Antibody Fv recognition of a heme-binding protein from Halanaerobiales

The target, a Halanaerobiales heme-binding protein: MKITLDIAEKIAQKCVDKAEEINVPMIISIMGDDGRLIVFKKMNNALPVSIKISQAKAYTAYALKMRSDELGKLSQPGEMLYGIDTVCDDIVLFGGGIPLKVKGELVGSIGVSGGSVEEDMTVAEAGEEFFNNRYTSN

The starting antibody Fv: VH: EVQLVQSGAEVKKPGSSVKVSCKASGYTFRKYDISWVRQAPGQGLEWMGEILVSSGTAYYAQKFQGRVTITADESTSTAYMELSSLRSEDTAVYYCAREDYSIGAFDYWGQGTLVTVSS VL: NFMLTQPHSVSESPGKTVTISCTRSSGDIGESTVQWYQQRPGSAPTTVIYRDNKRPSGVPDRFSGSIDSSSNSASLTISGLKTEDEADYYCQSQDRDTSGVVFGGGTKLTVL

Backbone model:
Amino acid sequence: MKITLDIAEKIAQKCVDKAEEINVPMIISIMGDDGRLIVFKKMNNALPVSIKISQAKAYTAYALKMRSDELGKLSQPGEMLYGIDTVCDDIVLFGGGIPLKVKGELVGSIGVSGGSVEEDMTVAEAGEEFFNNRYTSN
Amino acid sequence: EVQLVQSGAEVKKPGSSVKVSCKASGYTFRKYDISWVRQAPGQGLEWMGEILVSSGTAYYAQKFQGRVTITADESTSTAYMELSSLRSEDTAVYYCAREDYSIGAFDYWGQGTLVTVSS
Amino acid sequence: NFMLTQPHSVSESPGKTVTISCTRSSGDIGESTVQWYQQRPGSAPTTVIYRDNKRPSGVPDRFSGSIDSSSNSASLTISGLKTEDEADYYCQSQDRDTSGVVFGGGTKLTVL
């Protein structure tokens, strides 16, 4: 079950709309169920480092099937996944990555970077809300 | 109060085009998307396409691809649907509807515009 | 590329319960949310159920929605049927393959 280009473009646009609402320039990455990029949007004046980070956040959410902030909690010193980012490339241990799931099955992911972790999550959650309210059952 | 007010009924000849307007009020136009849905006499609802108002990007049902153009003018808070190469099967009531993504539904509808295609 | 099939008509007496089905022809009904719209003659549709089983403000709690994965269908249930419930009812879902919106064929509810 795949997210089409059209759906990915719509998800990314809802992220852009939220980023504009909160006045924070962002970079948005949407990946499919194979962890490969479908849509990449760089808003004007977004931080250059966010080019790599937005993609890494989306990949993290895909690869672990969890939000990147939740992975971060499990990866602190003394936690079970401490050091995962030193073993696996493109893993991010802070918020801005959200998996997209239908009936518990991963179908894609969102990665957002450009502001604070809370702002990145707010923008990513707007895209997730659009997707969940249209394309998932309760 | 959210309102979607559509242009009046039209009578058209086969082969011509029609452009229906949908004037929005009572909300921030660019925050919501607009779909167009038609209903032939005695028939069900048929989705034609949508426009993401904030980007101006439109998406069309495959059946209408190539014959329909959906646009929006933020300065007048008005969406438009133009259907070309009209035939008698295009006789219908045409609705615009606002998409509320927080609930995933069309929460407000225009009053409908009857388009009659006859020779 | 799927259809949503509804019965053409249903009828029931005031005070009783009616259920209107909406069966998806291919793929899983649970892949996308299901909405229900009520349309009275000469009027535009209004939402009575969204996201499978939720009611908008102002819709009576005698309207309910459900999903049955085993029959690949959605249902609208109206209990305590009133004559004002006489209308056409449409289910609607999203097609992830085409990115499009799909409506069911519609059901005329008659309250006898």
């Amino acid at each position: 079950m795949k997210i089409t280009l059209d759906i990915a473009e719509k998800i990314a646009q809802k992220c852009v709309d939220k980023a504009e609402e909160i006045n924070v320039p962002m970079i948005i990455s949407i990946m499919g169920d194979d962890g490969r990029l479908i849509v990449f949007k760089k808003m004007n004046n977004a931080l250059p480092v966010s080019i790599k980070i937005s993609q890494a956040k989306a990949y993290t959410a895909y690869a672990l099937k969890m939000r990147s902030d939740e992975l971060g909690k499990l990866s602190q010193p003394g936690e079970m996944l401490y050091g995962i980012d030193t073993v696996c490339d493109d893993i991010v241990l802070f918020g801005g990555g959200i998996p997209l799931k239908v009936k518990g099955e991963l179908v894609g992911s969102i990665g957002v970077s450009g502001g604070s972790v809370e702002e990145d999550m707010t923008v990513a959650e707007a895209g997730e809300e659009f997707f969940n309210n249209r394309y998932t059952s309760n | 109060e959210v309102q979607l007010v559509q242009s009046g009924a039209e009578v058209k000849k086969p082969g011509s085009s029609v452009k229906v307007s949908c004037k929005a009020s009572g909300y921030t136009f660019r925050k919501y998307d607009i779909s167009w849905v038609r209903q032939a006499p005695g028939q069900g609802l048929e989705w034609m396409g949508e426009i993401l108002v904030s980007s101006g990007t439109a998406y069309y049902a495959q059946k209408f691809q190539g014959r329909v153009t959906i646009t929006a003018d933020e300065s007048t808070s008005t969406a438009y649907m133009e259907l070309s190469s009209l035939r008698s099967e295009d006789t219908a009531v045409y609705y615009c509807a606002r998409e509320d993504y927080s609930i995933g539904a069309f929460d407000y509808w225009g009053q409908g515009t009857l388009v009659t295609v006859s020779s | 590329n799927f259809m949503l099939t509804q019965p053409h008509s249903v009828s029931e007496s005031p005070g009783k319960t009616v259920t209107i089905s909406c069966t998806r022809s291919s793929g899983d009904i649970g892949e996308s949310t299901v909405q229900w719209y009520q349309q009275r003659p000469g009027s535009a549709p209004t939402t009575v159920i969204y996201r499978d089983n939720k009611r908008p403000s102002g819709v009576p709690d005698r309207f309910s929605g459900s999903i049955d994965s085993s029959s690949n269908s959605a249902s609208l249930t109206i209990s305590g049927l009133k004559t004002e419930d006489e209308a056409d009812y449409y289910c609607q879902s999203q097609d992830r393959d085409t990115s499009g919106v799909v409506f069911g064929g519609g059901t005329k509810l008659t309250v006898l």

The site comprised two helical stretches of the target, from Asp6 to Glu21 and from Glu129 to Arg134, and nearby loops. The heavy chain lay mainly along the highly charged first helix, and the light chain around target Tyr135. Residues are numbered sequentially along each chain, not by an antibody scheme. All structures and binding effects were computed and await experimental testing.

The first mutant combined heavy D33K with light R96P. Heavy Asp33 had formed a salt bridge with target Lys14, and light Arg96 had rested against target Met1, Ile7, Val102 and Tyr135. Predicted binding was sharply reduced, and the complex could not be modelled reliably. Charge repulsion or a loop constrained by proline may have been responsible.

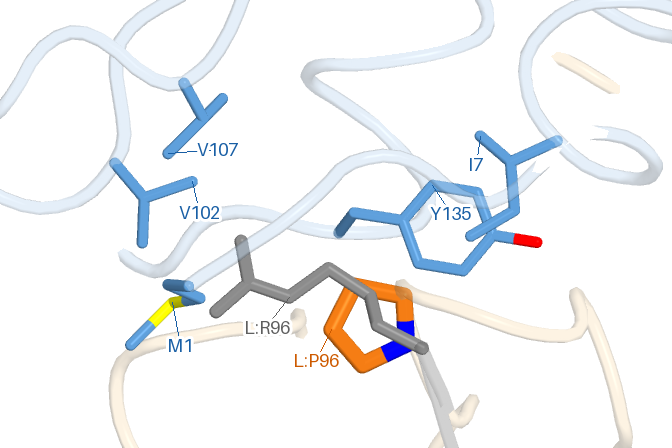
Light R96P, laid onto the parent's pose near target Met1, Ile7 and Tyr135, with the old side chain gray, the new one orange and target residues blue. Each close-up shows one of several predicted models, with close polar atoms joined by dashes; the text goes by what most predictions agree on, which may be fewer bonds.

Heavy L52I/Y59F/S102D was joined with light D52S. In the heavy chain, Leu52 had touched target Lys10 and Gln13, Tyr59 had contacted target Asp6, Glu9 and Lys10, and the Ser102 backbone had hydrogen-bonded to target Asn133. Light Asp52 had bonded to target Ser137 and Asn138. A large predicted loss followed, with no dependable structure. Removing the tyrosine hydroxyl, a partner for Glu9, was one of several possible causes.

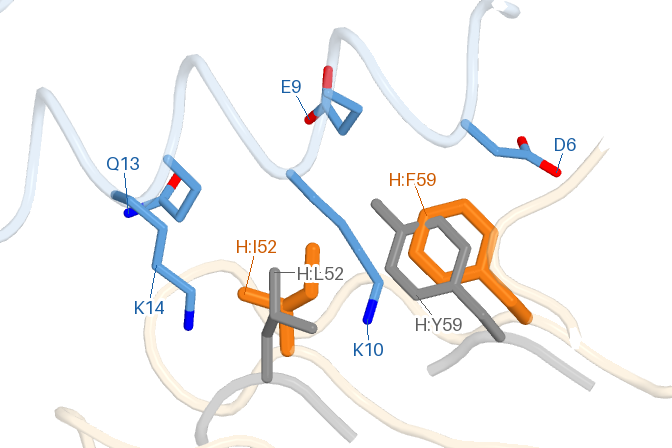
Heavy L52I/Y59F beside target Asp6, Glu9, Lys10 and Gln13.

Heavy R30N/E50F replaced an arginine paired with target Glu20 and a glutamate paired with target Lys10 and Arg134. The mutant was far inferior by the score, and its placement was uncertain. Neither new residue could form salt bridges, which probably mattered on so charged a surface.

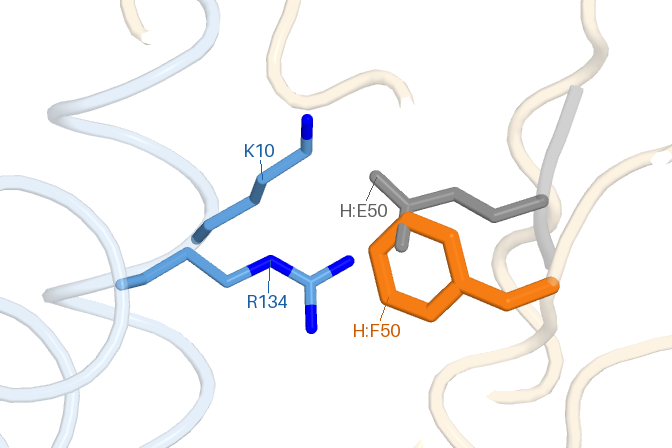
Heavy E50F beside target Lys10 and Arg134.

In heavy Y101R/G104L, the original tyrosine had lain against target Lys14 and Phe130, while the glycine had grazed target Asn133. The pair was computed to be strongly unfavorable and gave no trustworthy binding mode. Arginine may have been repelled by Lys14, or leucine may have crowded the loop.

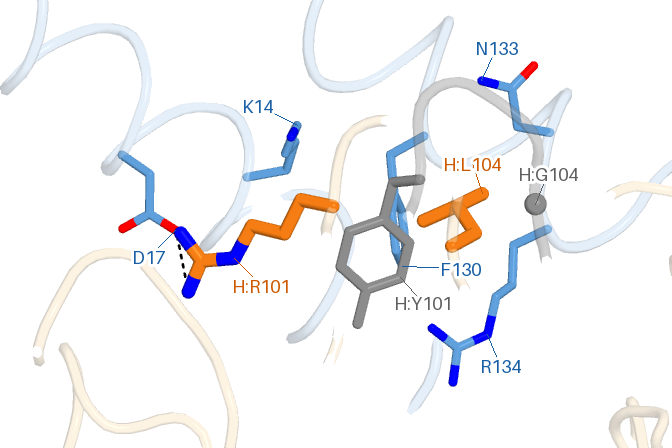
Heavy Y101R/G104L near target Lys14, Phe130 and Asn133.

Light D52Q/D97H altered Asp52, which had hydrogen-bonded to target Ser137 and Asn138, and Asp97, which had scarcely reached target Thr4. Predicted binding was essentially unchanged, and the starting design remained the parent sequence. Gln52 settled against target Ser137 and His97 against target Met1. New hydrogen bonds elsewhere in the light chain may have offset those lost.

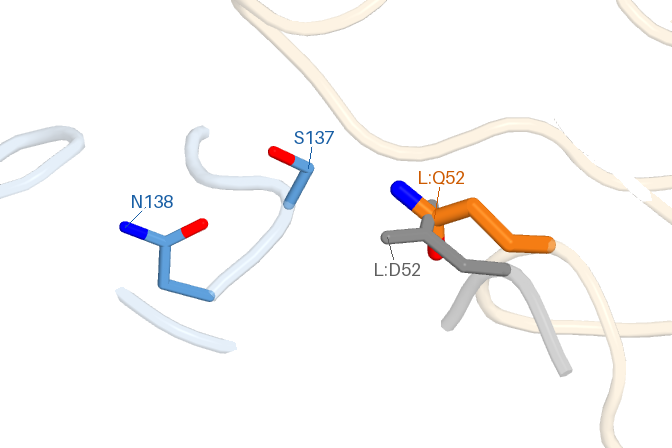
Light D52Q beside target Ser137 and Asn138.

Light S32Y enlarged a residue that had sat against target Tyr135. Predicted binding improved, and the mutant became the parent sequence. Tyr32 only brushed target Tyr135, Thr136 and Ser137, so its own contacts did not explain the gain. It may have repositioned its loop, since light Glu31 gained packing against target Lys103 and a backbone hydrogen bond with Ser137.

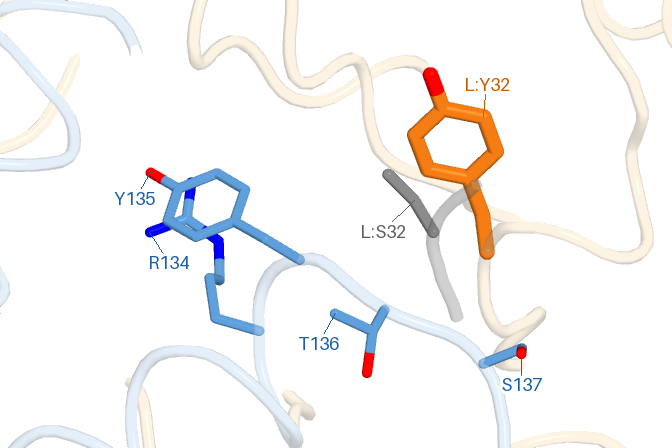
Light S32Y near target Tyr135, Thr136 and Ser137.

Heavy D33Y/E50Y was combined with light G30Y/S99L. The heavy-chain acids had paired with target Lys14, Lys10 and Arg134, while light Gly30 and Ser99 had hydrogen-bonded to target Ser137 and Thr4, respectively. Predicted binding fell steeply, and no credible complex emerged. Trading both carboxylates for bulky rings was a plausible cause, though the light-chain mutations could have contributed.

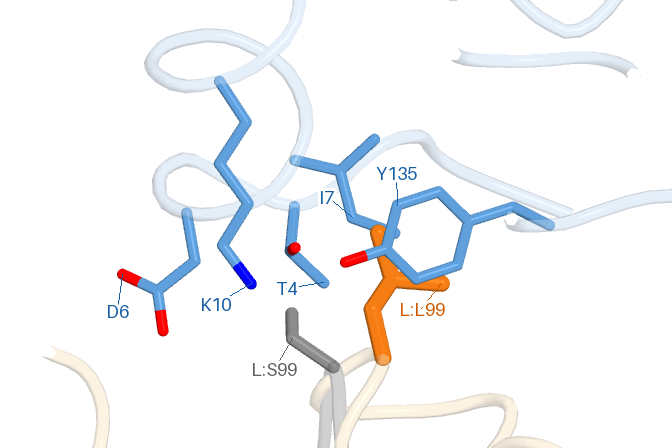
Light S99L, laid onto the parent's pose near target Thr4, Asp6, Ile7 and Lys10.

Heavy E50Q came with light Q94Y. The glutamate had bridged target Lys10 and Arg134, and the light-chain glutamine had bonded to the Arg134 backbone. This combination was computed to be favorable and was carried forward. Heavy Gln50 hydrogen-bonded to Lys10, and light Tyr94 lay against Arg134. Heavy Lys31 and Asp33 gained salt bridges to target Glu21 and Lys10, perhaps compensating for the missing charge, although heavy Tyr59 lost its main contacts.

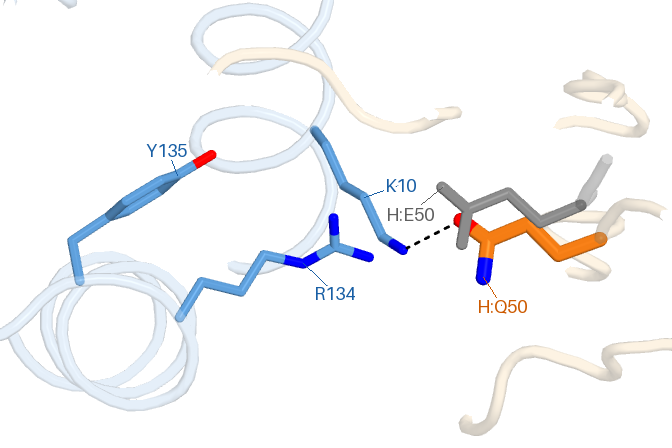
Heavy E50Q beside target Lys10, Arg134 and Tyr135.

Light Y32S restored serine where the tyrosine had by then come to rest on target Met1 and Tyr135. The predicted loss was large. Serine made only glancing contacts, and the newly gained heavy-chain salt bridges disappeared. This single mutation suggested that the ring helped set the orientation of the whole Fv.

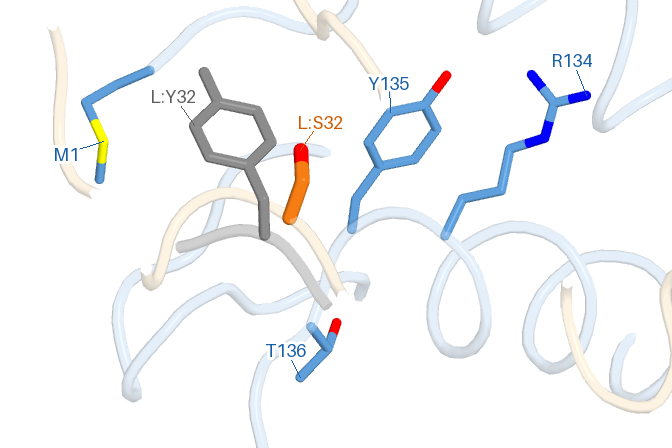
Light Y32S near target Met1, Arg134 and Tyr135.

Light E31L/R96F replaced a glutamate lying against target Val102 and Lys103, and an arginine contacting target Met1, Lys2, Thr4 and Tyr135. The mutant was about equal by the score and was not kept. Leu31 preserved the packing, while Phe96 reached a hydrophobic patch including target Ile3, Ile7, Val107 and Phe131. That burial may have been offset by the loss of the salt bridges from heavy Lys31 to target Glu21 and heavy Asp33 to target Lys10.

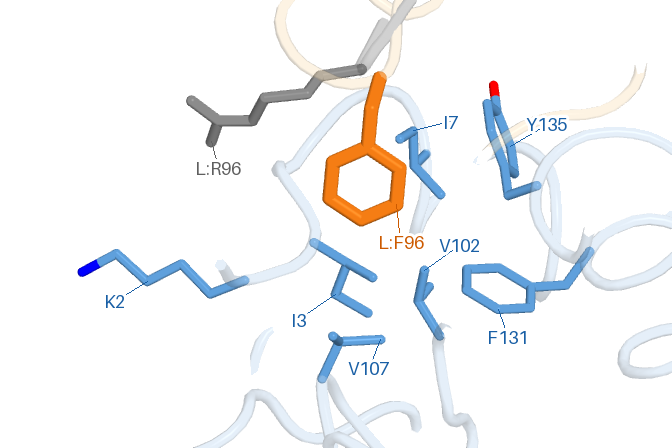
Light R96F among target Ile3, Ile7, Val107 and Phe131.

Heavy Q50E/Y59R/I103S was paired with light T98V. Heavy Gln50 had hydrogen-bonded to target Lys10, while heavy Tyr59 and Ile103 had only skimmed target Asp6 and Asn133. The light Thr98 backbone had bonded to target Asp6 and Arg134. The result was a predicted gain, making this the parent sequence. Glu50 formed a salt bridge with Lys10, and Arg59 paired with target Asp6 and Glu9. Val98 kept the backbone bonds and added packing against target Asp6, Ile7 and Lys10, whereas Ser103 stayed peripheral. Charge matching and nonpolar contact probably helped, but no mutation could be credited alone.

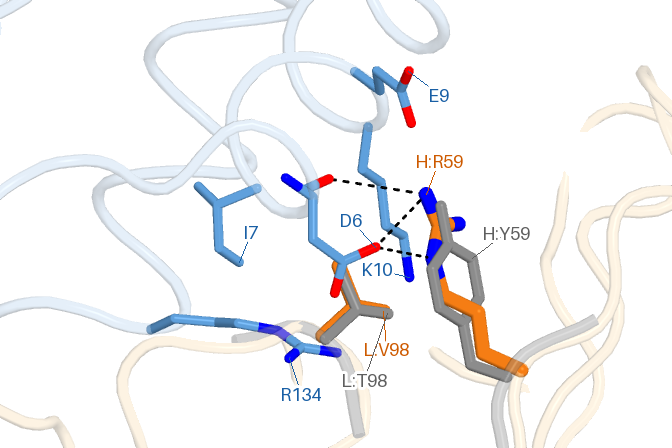
Light T98V and heavy Y59R beside target Asp6, Ile7, Glu9 and Lys10.

Light R51N/V98Y changed that valine, along with an arginine that had leaned on target Asn132 and Asn133. Predicted binding was greatly reduced. Asn51 hydrogen-bonded to Asn133 and Tyr98 to target Lys10, but the packing of position 98 against target Ile7 was lost, as were bonds from light Arg96 to target Lys2 and Thr4. The larger ring may have displaced its loop.

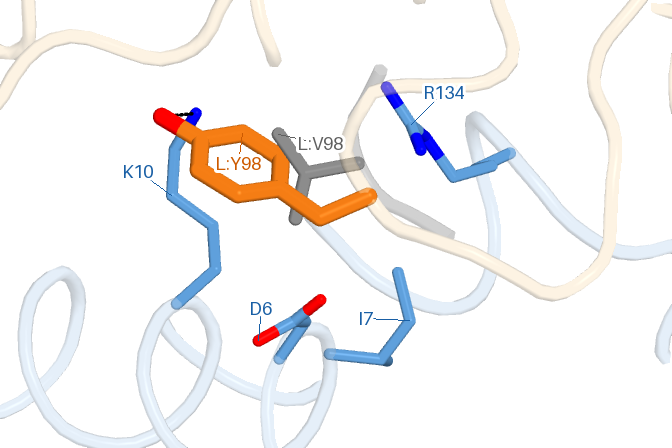
Light V98Y near target Asp6, Ile7, Lys10 and Arg134.

Heavy S102K/G104S accompanied light Y32Q/Y94E. Both heavy residues had lightly touched target Asn133. Light Tyr32 had covered target Met1 and Tyr135, and light Tyr94 had flanked target Arg134. The set was computed to be highly unfavorable, leaving no reliable structure. Removal of the rings was a likely cause, consistent with light Y32S.

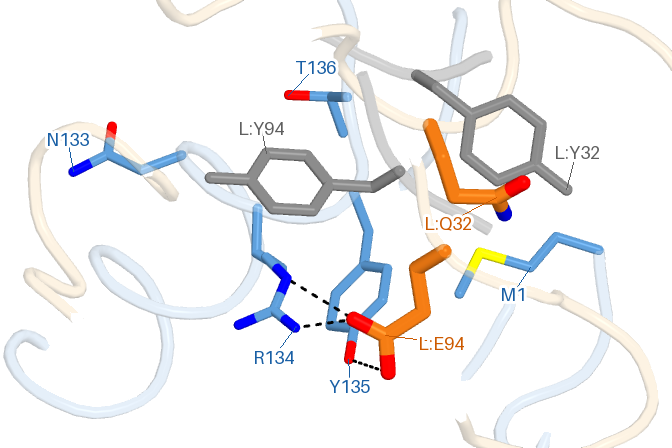
Light Y32Q/Y94E near target Met1, Arg134 and Tyr135.

Heavy R59Y with light R96F exchanged two arginines, the former paired with target Asp6 and Glu9, the latter contacting target Met1, Lys2, Thr4 and Tyr135. By the score, the mutant was far inferior. Tyr59 hydrogen-bonded to Glu9 and Phe96 again reached the hydrophobic patch, but heavy Lys31, Asp33 and Glu99 also lost salt bridges. Because R96F had been tolerated in another combination, losing Arg59 was the likelier cause, though it was not tested alone.

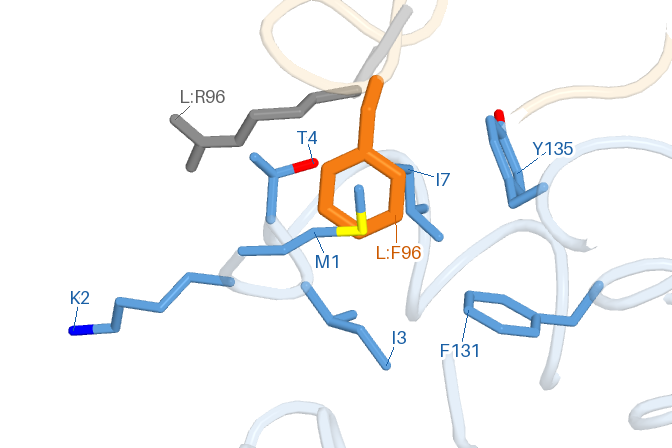
Light R96F among target Met1, Ile3, Ile7 and Phe131.

Heavy S102T added a methyl group to a residue at the fringe of target Glu129 and Asn133. Predicted binding stayed about level, and the parent sequence was retained. Threonine made contact with Glu129, a benefit possibly cancelled by the lost salt bridge between heavy Glu99 and target Lys10.

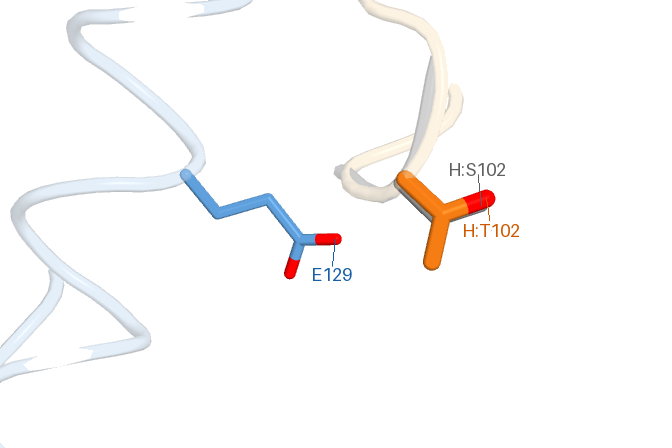
Heavy S102T beside target Glu129.

The best design carried heavy Y59R/I103S and light S32Y/Q94Y/T98V, with heavy position 50 returned to glutamate. Its predicted binding was greatly improved over the start, and its interface was modelled with confidence.

Its sequence was: VH: EVQLVQSGAEVKKPGSSVKVSCKASGYTFRKYDISWVRQAPGQGLEWMGEILVSSGTARYAQKFQGRVTITADESTSTAYMELSSLRSEDTAVYYCAREDYSSGAFDYWGQGTLVTVSS VL: NFMLTQPHSVSESPGKTVTISCTRSSGDIGEYTVQWYQQRPGSAPTTVIYRDNKRPSGVPDRFSGSIDSSSNSASLTISGLKTEDEADYYCQSYDRDVSGVVFGGGTKLTVL

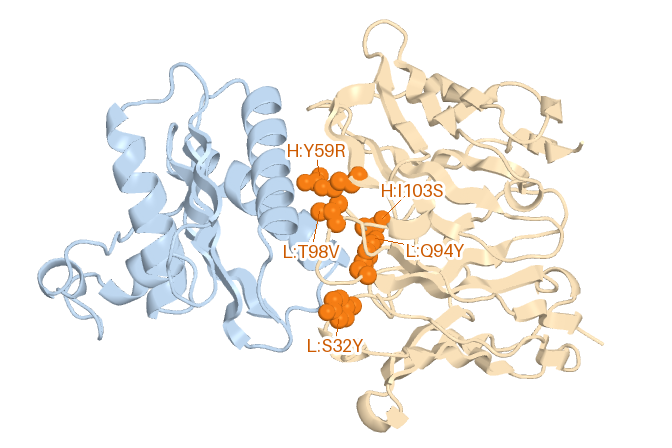
The final complex, with the target pale blue, the Fv pale orange and side chains that differ from the start as orange spheres.

Overall, the predictions favored a heavy chain that complemented the target's charges. Its acids at 33, 50 and 99 faced target Lys10, Lys14 and Arg134, its basic residues at 30 and 31 met target Glu20 and Glu21, and its Arg59 paired with target Asp6 and Glu9. Glutamine was also tolerated at heavy 50. In the light chain, they favored Tyr32 against target Met1 and Tyr135, the only gain traced to a single mutation. Light Tyr94 against target Arg134 and a compact light Val98 beside target Ile7 were favored within combinations.

The predictions disfavored combinations that put lysine or tyrosine at heavy 33, placed a ring at heavy 50 or light 98, or replaced heavy Tyr101 or the light-chain tyrosines at 32 and 94. Extra hydrophobic contact at light 96 brought no predicted gain when salt bridges were lost alongside it.